# An antibody interface on ribosomal protein uL29

The antibody Fv covered a largely helical surface of large ribosomal subunit protein uL29. Its heavy chain lay across the N-terminal segment, an acidic helix and a neighbouring leucine patch, while its light chain reached toward the loop between the long helices. All structures and outcomes here came from computation, and no affinity was measured.

Target sequence: MTVLHVQEIRDMTPAEREAELDDLKTELLNARAVQAAGGAPENPGRIKELRKAIARIKTIQGEEGDLQENE

Starting design: VH: EVQLVESGGGLVQPGGSLRLSCAASGFTLSFRYIHWVRQAPGKGLEWVAVVRLSRGTINYADSVKGRFTISADTSKNTAYLQMNSLRAEDTAVYYCSRGIPLSPFALAYWGQGTLVTVSS VL: DIQMTQSPSSLSASVGDRVTITCRASQDISDSLAWYQQKPGKAPKLLIYSAYSLQSGVPSRFSGSRSGTDFTLTISSLQPEDFATYYCQQSDDDSLPTTFGQGTKVEIK

Here is the predicted structure of the unmutated complex.
Amino acid sequence: MTVLHVQEIRDMTPAEREAELDDLKTELLNARAVQAAGGAPENPGRIKELRKAIARIKTIQGEEGDLQENE
Amino acid sequence: EVQLVESGGGLVQPGGSLRLSCAASGFTLSFRYIHWVRQAPGKGLEWVAVVRLSRGTINYADSVKGRFTISADTSKNTAYLQMNSLRAEDTAVYYCSRGIPLSPFALAYWGQGTLVTVSS
Amino acid sequence: DIQMTQSPSSLSASVGDRVTITCRASQDISDSLAWYQQKPGKAPKLLIYSAYSLQSGVPSRFSGSRSGTDFTLTISSLQPEDFATYYCQQSDDDSLPTTFGQGTKVEIK
């Protein structure tokens, strides 16, 4: 299941992409914290899908120039 | 912070109409599934409808199909539930809700609810 | 439509008790099950998603498990704030409508 399609991410403003990225990072941190604390088993496929979604947003942020370096 | 705020509930006669609003803040509504879930007084939860504008996705429960219309307005970051031909069994608290990214039907965010009473 | 059958419909327990609530799906739903807590006059609160995963901010005394189409919510040591009604939900976005169990009321003994 794809969390965000590429076209959805491209349709976002830079601020919207950053907000979605923060939301996904928060979910990833929660999943890792539960796993590390010895809580309920975490689905390995979920962590992989979170990483893929995060990577996809970061790639498009770079392509769209959202977070330009100071040059 | 993610927030959802329902409004538009009230007292209405059978056969009447009402439009509920779900104002979203802290995220862009059009890129998420937004659900309506209702709860009749003293009863359990019943899913009603879902919309995701960015994908053109709309679905309804059979109990409301043909009578209710879900929609959203990107410029206002607001979802709507237009309820027509209302019946007594539609009496409920109506919640709008949003899921988590990888489990969009696992409803992590809820508004406070708005009461709809259908009575003579 | 997928039916979600919770048991028991209500139970009485004391602070410190281990509480288990069961939910059975009428067909295979994989791990697509969520658990909610609801207190009177409040919106439901998500506890567990994907059968096992603890939602952010939920105490570790809550846990979920699955055996086939039977799902269990466990509260390892009941606290005063845990007296509430609990619902399971078939949460697969490919299996519409998404459906809830009828609820389990956990009451003070």

Residues are numbered sequentially along each chain, not by an antibody numbering scheme. Binder residues are marked heavy or light, and all others belong to the target.

## CDR-H1 and the light-chain edge

The first variant changed S to R at heavy position 30, which had no stable contact, and S to F at light position 53, which hydrogen-bonded to E42. It was predicted to bind more tightly and was carried forward. Heavy R30 hydrogen-bonded to the D11 backbone, and light F53 lay against A31, V34, A40 and R46. Either the added charge near acidic residues or the larger nonpolar contact could have helped.

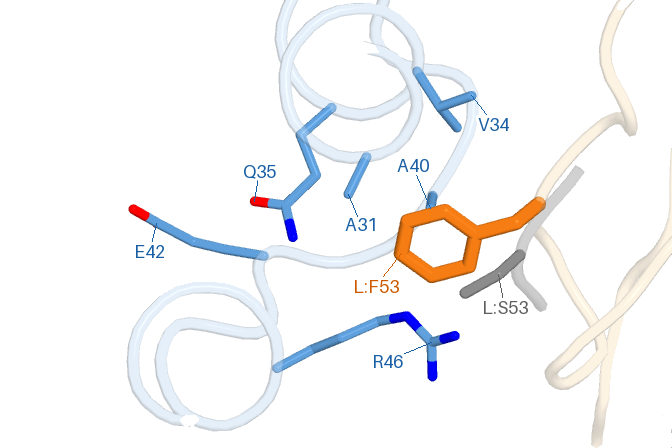
S to F at light position 53 near A31, V34, A40, E42 and R46, with the old side chain gray, the new one orange and target residues blue. Throughout, dashed lines are the polar contacts of just the one model drawn; some don't hold up in repeat predictions, and the text doesn't count them.

Next came R to K at heavy position 32, which formed salt bridges with E20 and D23, plus two substitutions without target contacts: T to I at heavy position 57 and T to S at light position 98. Predicted binding was stronger, and all three were kept. Heavy K32 retained both bridges and heavy P101 regained a contact with E27, but such small differences did not clearly explain the gain.

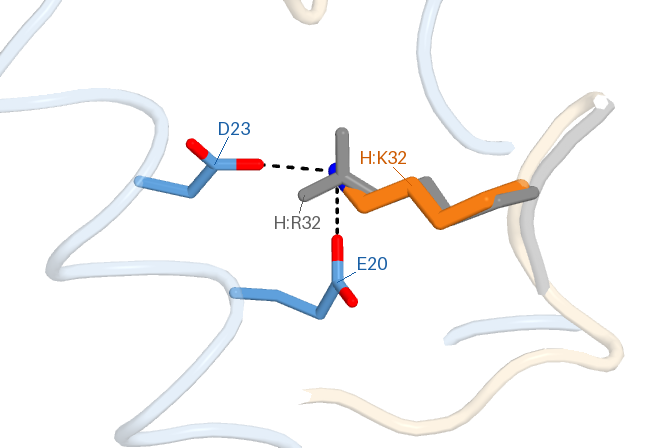
R to K at heavy position 32, with E20 and D23.

## CDR-H3 around E27 and R46

Heavy I100 rested on E27, and light S50 hydrogen-bonded to R46. Changing I to R at heavy position 100 and S to Q at light position 50 was predicted to weaken binding greatly. Heavy R100 formed a salt bridge with E27 and light Q50 kept the hydrogen bond, but heavy P101 left D23. The new bridge may not have repaid the cost of burying a charge.

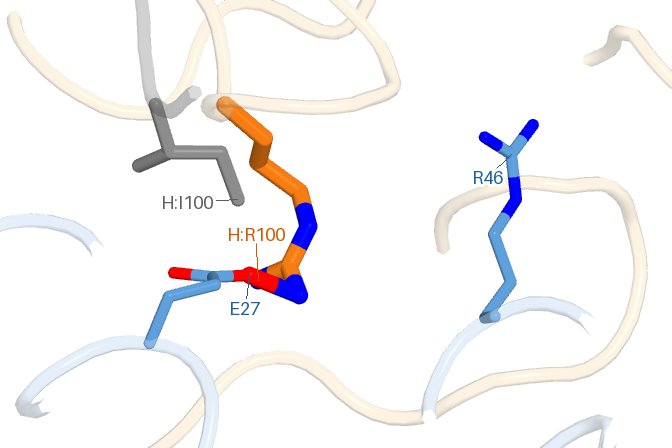
I to R at heavy position 100, with E27 and R46.

Another variant changed T to A at heavy position 28, a hydrogen-bond partner of E16, and S to W at heavy position 103, a hydrogen-bond partner of R46. It was predicted to bind much more weakly. Both new residues touched the same partners without those bonds, and light S50 lost its own bond to R46. The bulky indole may have crowded this region.

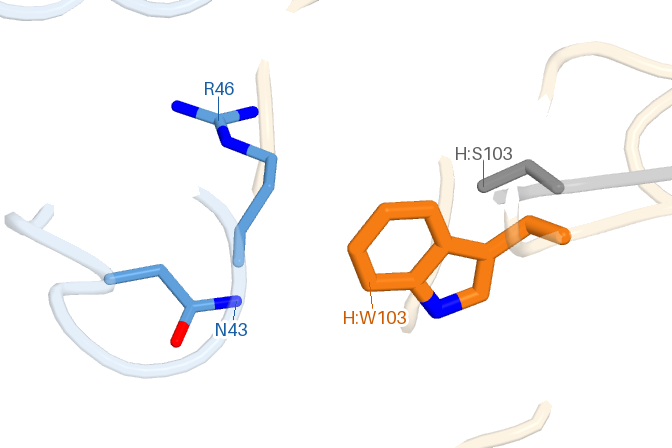
S to W at heavy position 103, with N43 and R46.

The residues contacting E27 and R46 were then replaced together, I to L at heavy position 100 and S to L at heavy position 103. This pair was predicted to strengthen binding and became part of the best design so far. Heavy L100 only grazed the target, while heavy L103 lay against R46. The heavy P101 backbone gained a hydrogen bond to R46, and heavy L102 reached L24. The leucines probably helped seat the loop, though their contributions could not be separated.

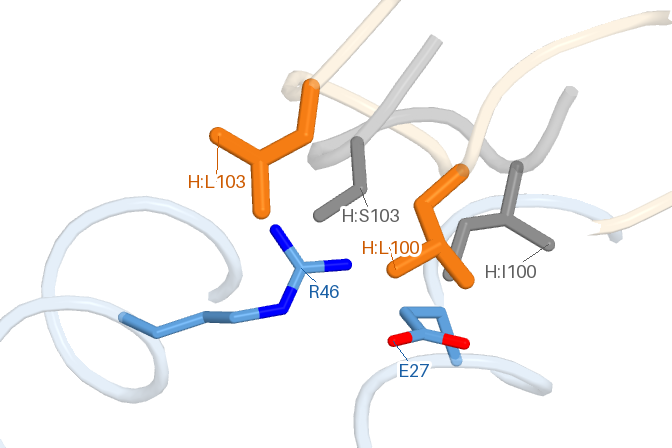
I to L at heavy position 100 and S to L at heavy position 103, with E27 and R46.

## The flanks of the interface

Heavy T28 now rested on E16, and light F53 on P41, E42 and N43. With T to S at heavy position 28 and F to T at light position 53, predicted binding was about the same, and neither was kept. Heavy S28 made little contact, while light T53 hydrogen-bonded to N43, perhaps compensating for the missing ring.

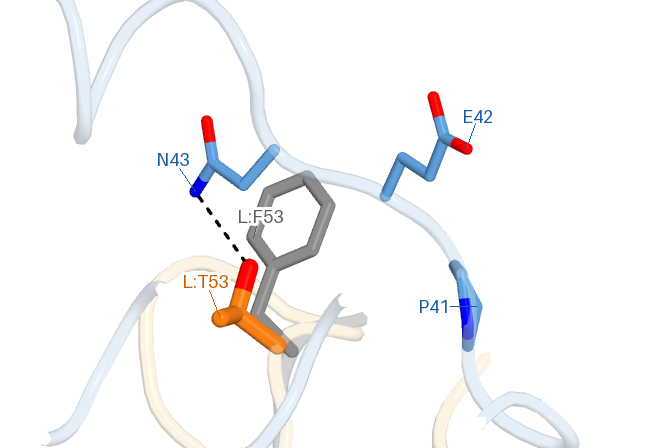
F to T at light position 53, with P41, E42 and N43.

Heavy R52 bound the V3 backbone and formed a salt bridge with E8, while heavy L103 contacted R46. A variant with R to K at heavy position 52 and L to P at heavy position 103 was predicted to bind worse. Heavy K52 preserved both interactions, but the antibody shifted, heavy P103 made little contact, and heavy P101 lost its bond to R46. Proline may have distorted the loop.

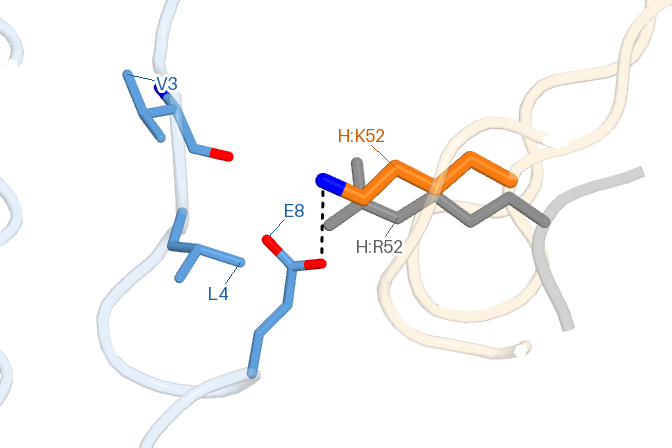
R to K at heavy position 52, with V3, L4 and E8.

Three substitutions followed: L to K at heavy position 103 and Y to W at light framework position 49, both in contact with R46, and L to R at light position 54, which touched A40. Predicted binding was weaker. Light W49 stayed against R46, but heavy K103 and light R54 only brushed the target. Replacing leucines with charges probably cost packing, and lysine may have been repelled by R46.

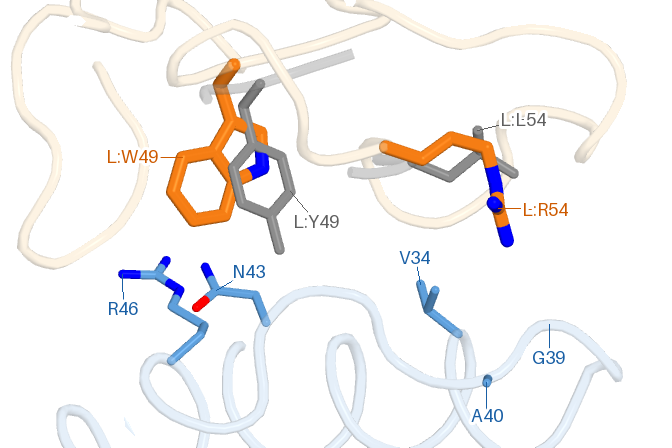
L to R at light position 54 and Y to W at light position 49, with V34, G39, A40 and R46.

S to H at heavy position 54, which hydrogen-bonded to E8, was combined with L to P at heavy position 103, beside R46. The variant was predicted to bind far worse. Heavy H54 bonded to D11 instead, and the antibody again shifted. The heavy P103 backbone bonded to R46, but the bonds from heavy P101 to R46 and heavy R52 to V3 disappeared. Histidine may have compounded a disturbance caused by proline.

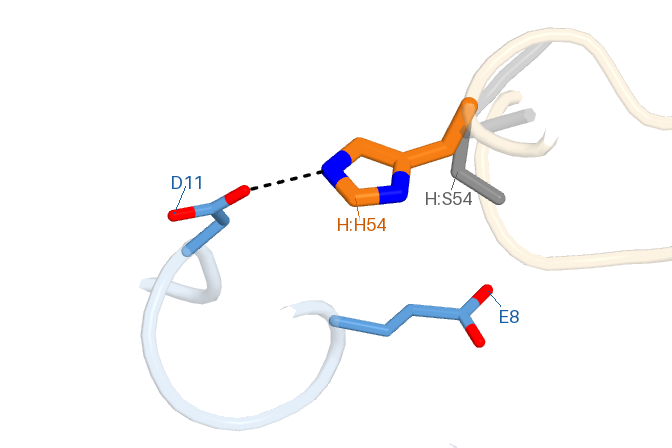
S to H at heavy position 54, with E8 and D11.

Changing T to H at heavy position 28, against E16, and S to N at heavy position 54, bonded to E8, left predicted binding essentially unchanged. Heavy H28 still touched E16 and heavy N54 still bonded to E8, suggesting that both filled the old roles. Neither was retained.

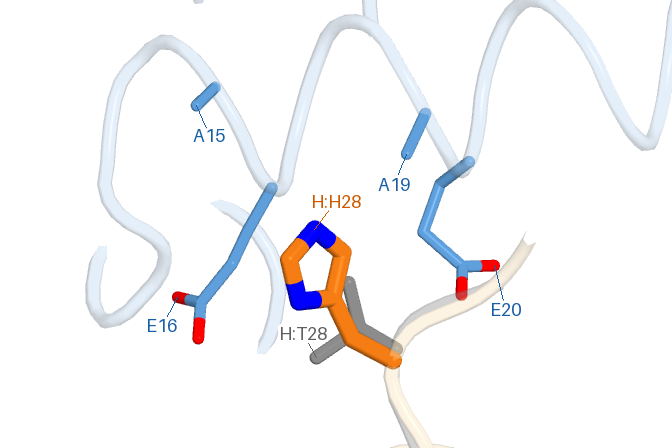
T to H at heavy position 28, with A15, E16, A19 and E20.

## The leucine patch and the N-terminal segment

Heavy K32 paired with E20 and D23, and heavy L102 sat among L24, E49, L50 and A53. Changing K to R at heavy position 32 and L to I at heavy position 102 was predicted to weaken binding sharply. The salt bridges survived, but heavy I102 exchanged L24 and A53 for V3 and R46, and heavy P101 lost its bond to R46. Isoleucine's branching near the backbone may have fitted poorly, although the arginine could also have contributed.

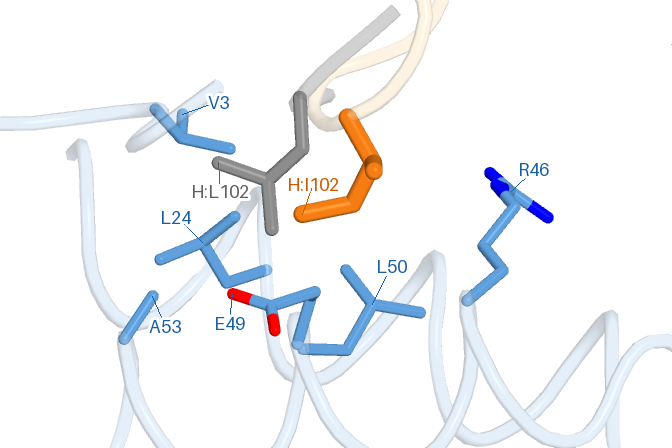
L to I at heavy position 102, with V3, L24, R46, E49, L50 and A53.

Heavy R55 hydrogen-bonded to T2, V3 and H5 and formed a salt bridge with E8, whereas heavy L100 grazed E27 and R46. After R to N at heavy position 55 and L to E at heavy position 100, predicted binding was much weaker. Heavy N55 retained only a faint contact with E8. Heavy E100 sat close to the like-charged E27, and heavy L102 left L24 and A53, suggesting that repulsion unsettled the loop.

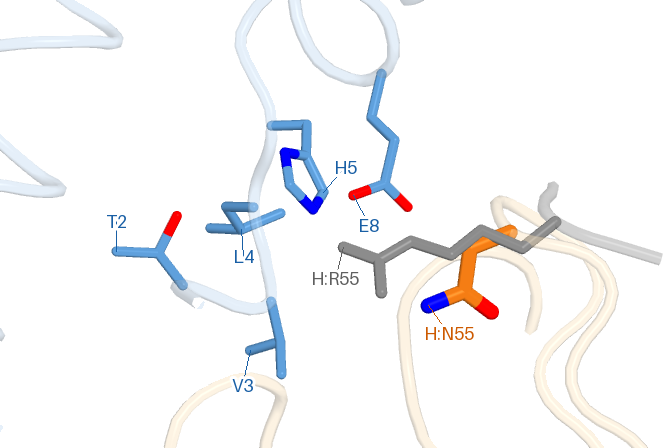
R to N at heavy position 55, with T2, V3, H5 and E8.

One variant combined L to P at heavy position 53 and D to E at light position 93, neither in steady contact, with F to T at light position 53, on the P41–N43 loop. It was predicted to bind more weakly. Light E93 gained a hydrogen bond to T2, light T53 hardly reached the loop, and heavy P104 left V3. Because that threonine had been tolerated earlier, suspicion fell on the other substitutions, particularly the conformationally restrictive proline.

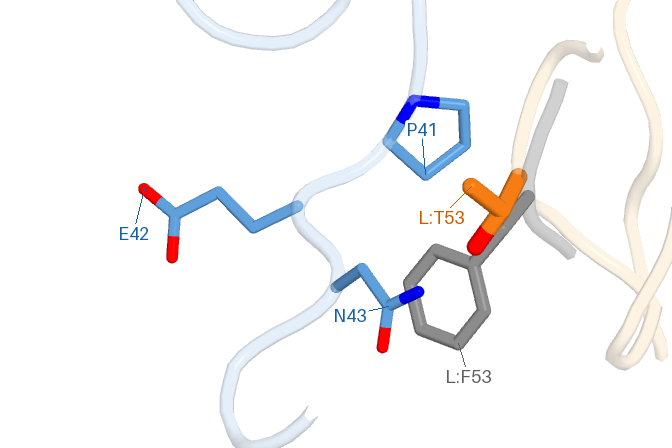
F to T at light position 53, with P41, E42 and N43.

Heavy R30 formed a salt bridge with E16 at this stage, and heavy L103 lay on R46. R to E at heavy position 30 with L to F at heavy position 103 was predicted to bind far more weakly. Heavy E30 made no stable contact, and although heavy F103 touched R46, the antibody shifted and heavy P101 lost its bond there. Both the charge reversal and the larger ring were plausible causes.

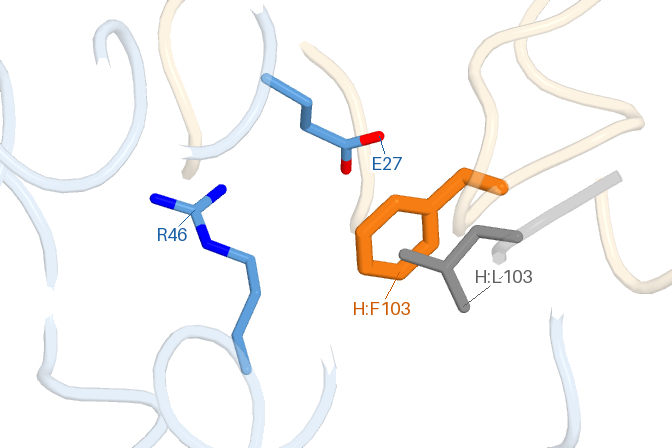
L to F at heavy position 103, with E27 and R46.

T to Y at heavy position 28, against E16, was paired with R to S at heavy position 55, which engaged T2, V3, H5 and E8. Predicted binding was about the same, and the pair was not adopted. Heavy S55 lost all those contacts, while heavy Y28 spread over A15, E16 and A19. Either tyrosine offset the loss or the arginine mattered less than its contacts implied.

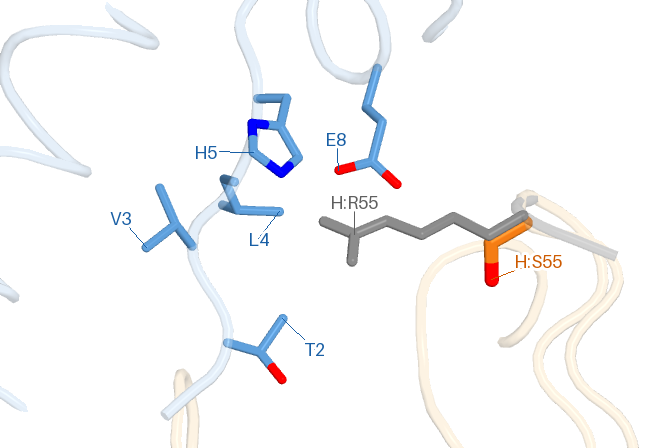
R to S at heavy position 55, with T2, V3, H5 and E8.

## What the target favored

The best design overall was the variant that introduced leucines at heavy positions 100 and 103. It also carried heavy R30, K32 and I57 and light F53 and S98. Its interface was modelled with confidence, and it was predicted to bind much more tightly than the starting design.

Final design: VH: EVQLVESGGGLVQPGGSLRLSCAASGFTLRFKYIHWVRQAPGKGLEWVAVVRLSRGIINYADSVKGRFTISADTSKNTAYLQMNSLRAEDTAVYYCSRGLPLLPFALAYWGQGTLVTVSS VL: DIQMTQSPSSLSASVGDRVTITCRASQDISDSLAWYQQKPGKAPKLLIYSAYFLQSGVPSRFSGSRSGTDFTLTISSLQPEDFATYYCQQSDDDSLPSTFGQGTKVEIK

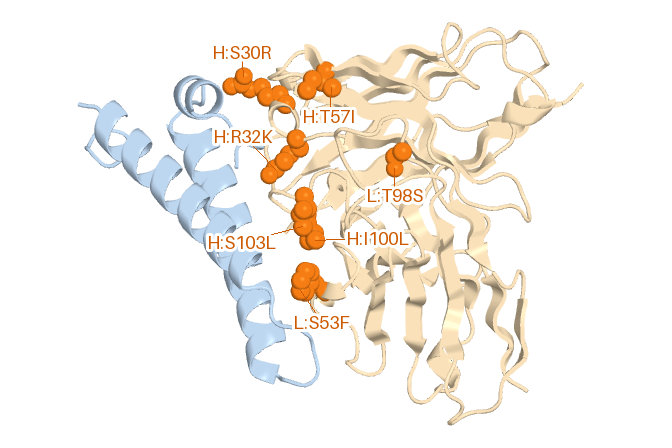
The final complex, with the target pale blue, the binder pale orange and side chains that differ from the start as orange spheres.

The predictions favored positive side chains facing the acidic surface: heavy R30 at E16, K32 at E20 and D23, R98 at D23, and R52 at E8. At the centre they favored a compact nonpolar CDR-H3, with leucine at heavy positions 100, 102 and 103. This placed heavy L102 against L24 and L50 and the heavy P101 backbone against R46. The edges appeared more permissive, accepting several side chains at heavy position 28, serine or asparagine at heavy position 54, and phenylalanine or threonine at light position 53.

Predicted binding fell in variants with either charge at heavy position 100, isoleucine at heavy position 102, an aromatic, proline or lysine at heavy position 103, or glutamate at heavy position 30. No substitution was tested alone, so these are provisional choices to avoid.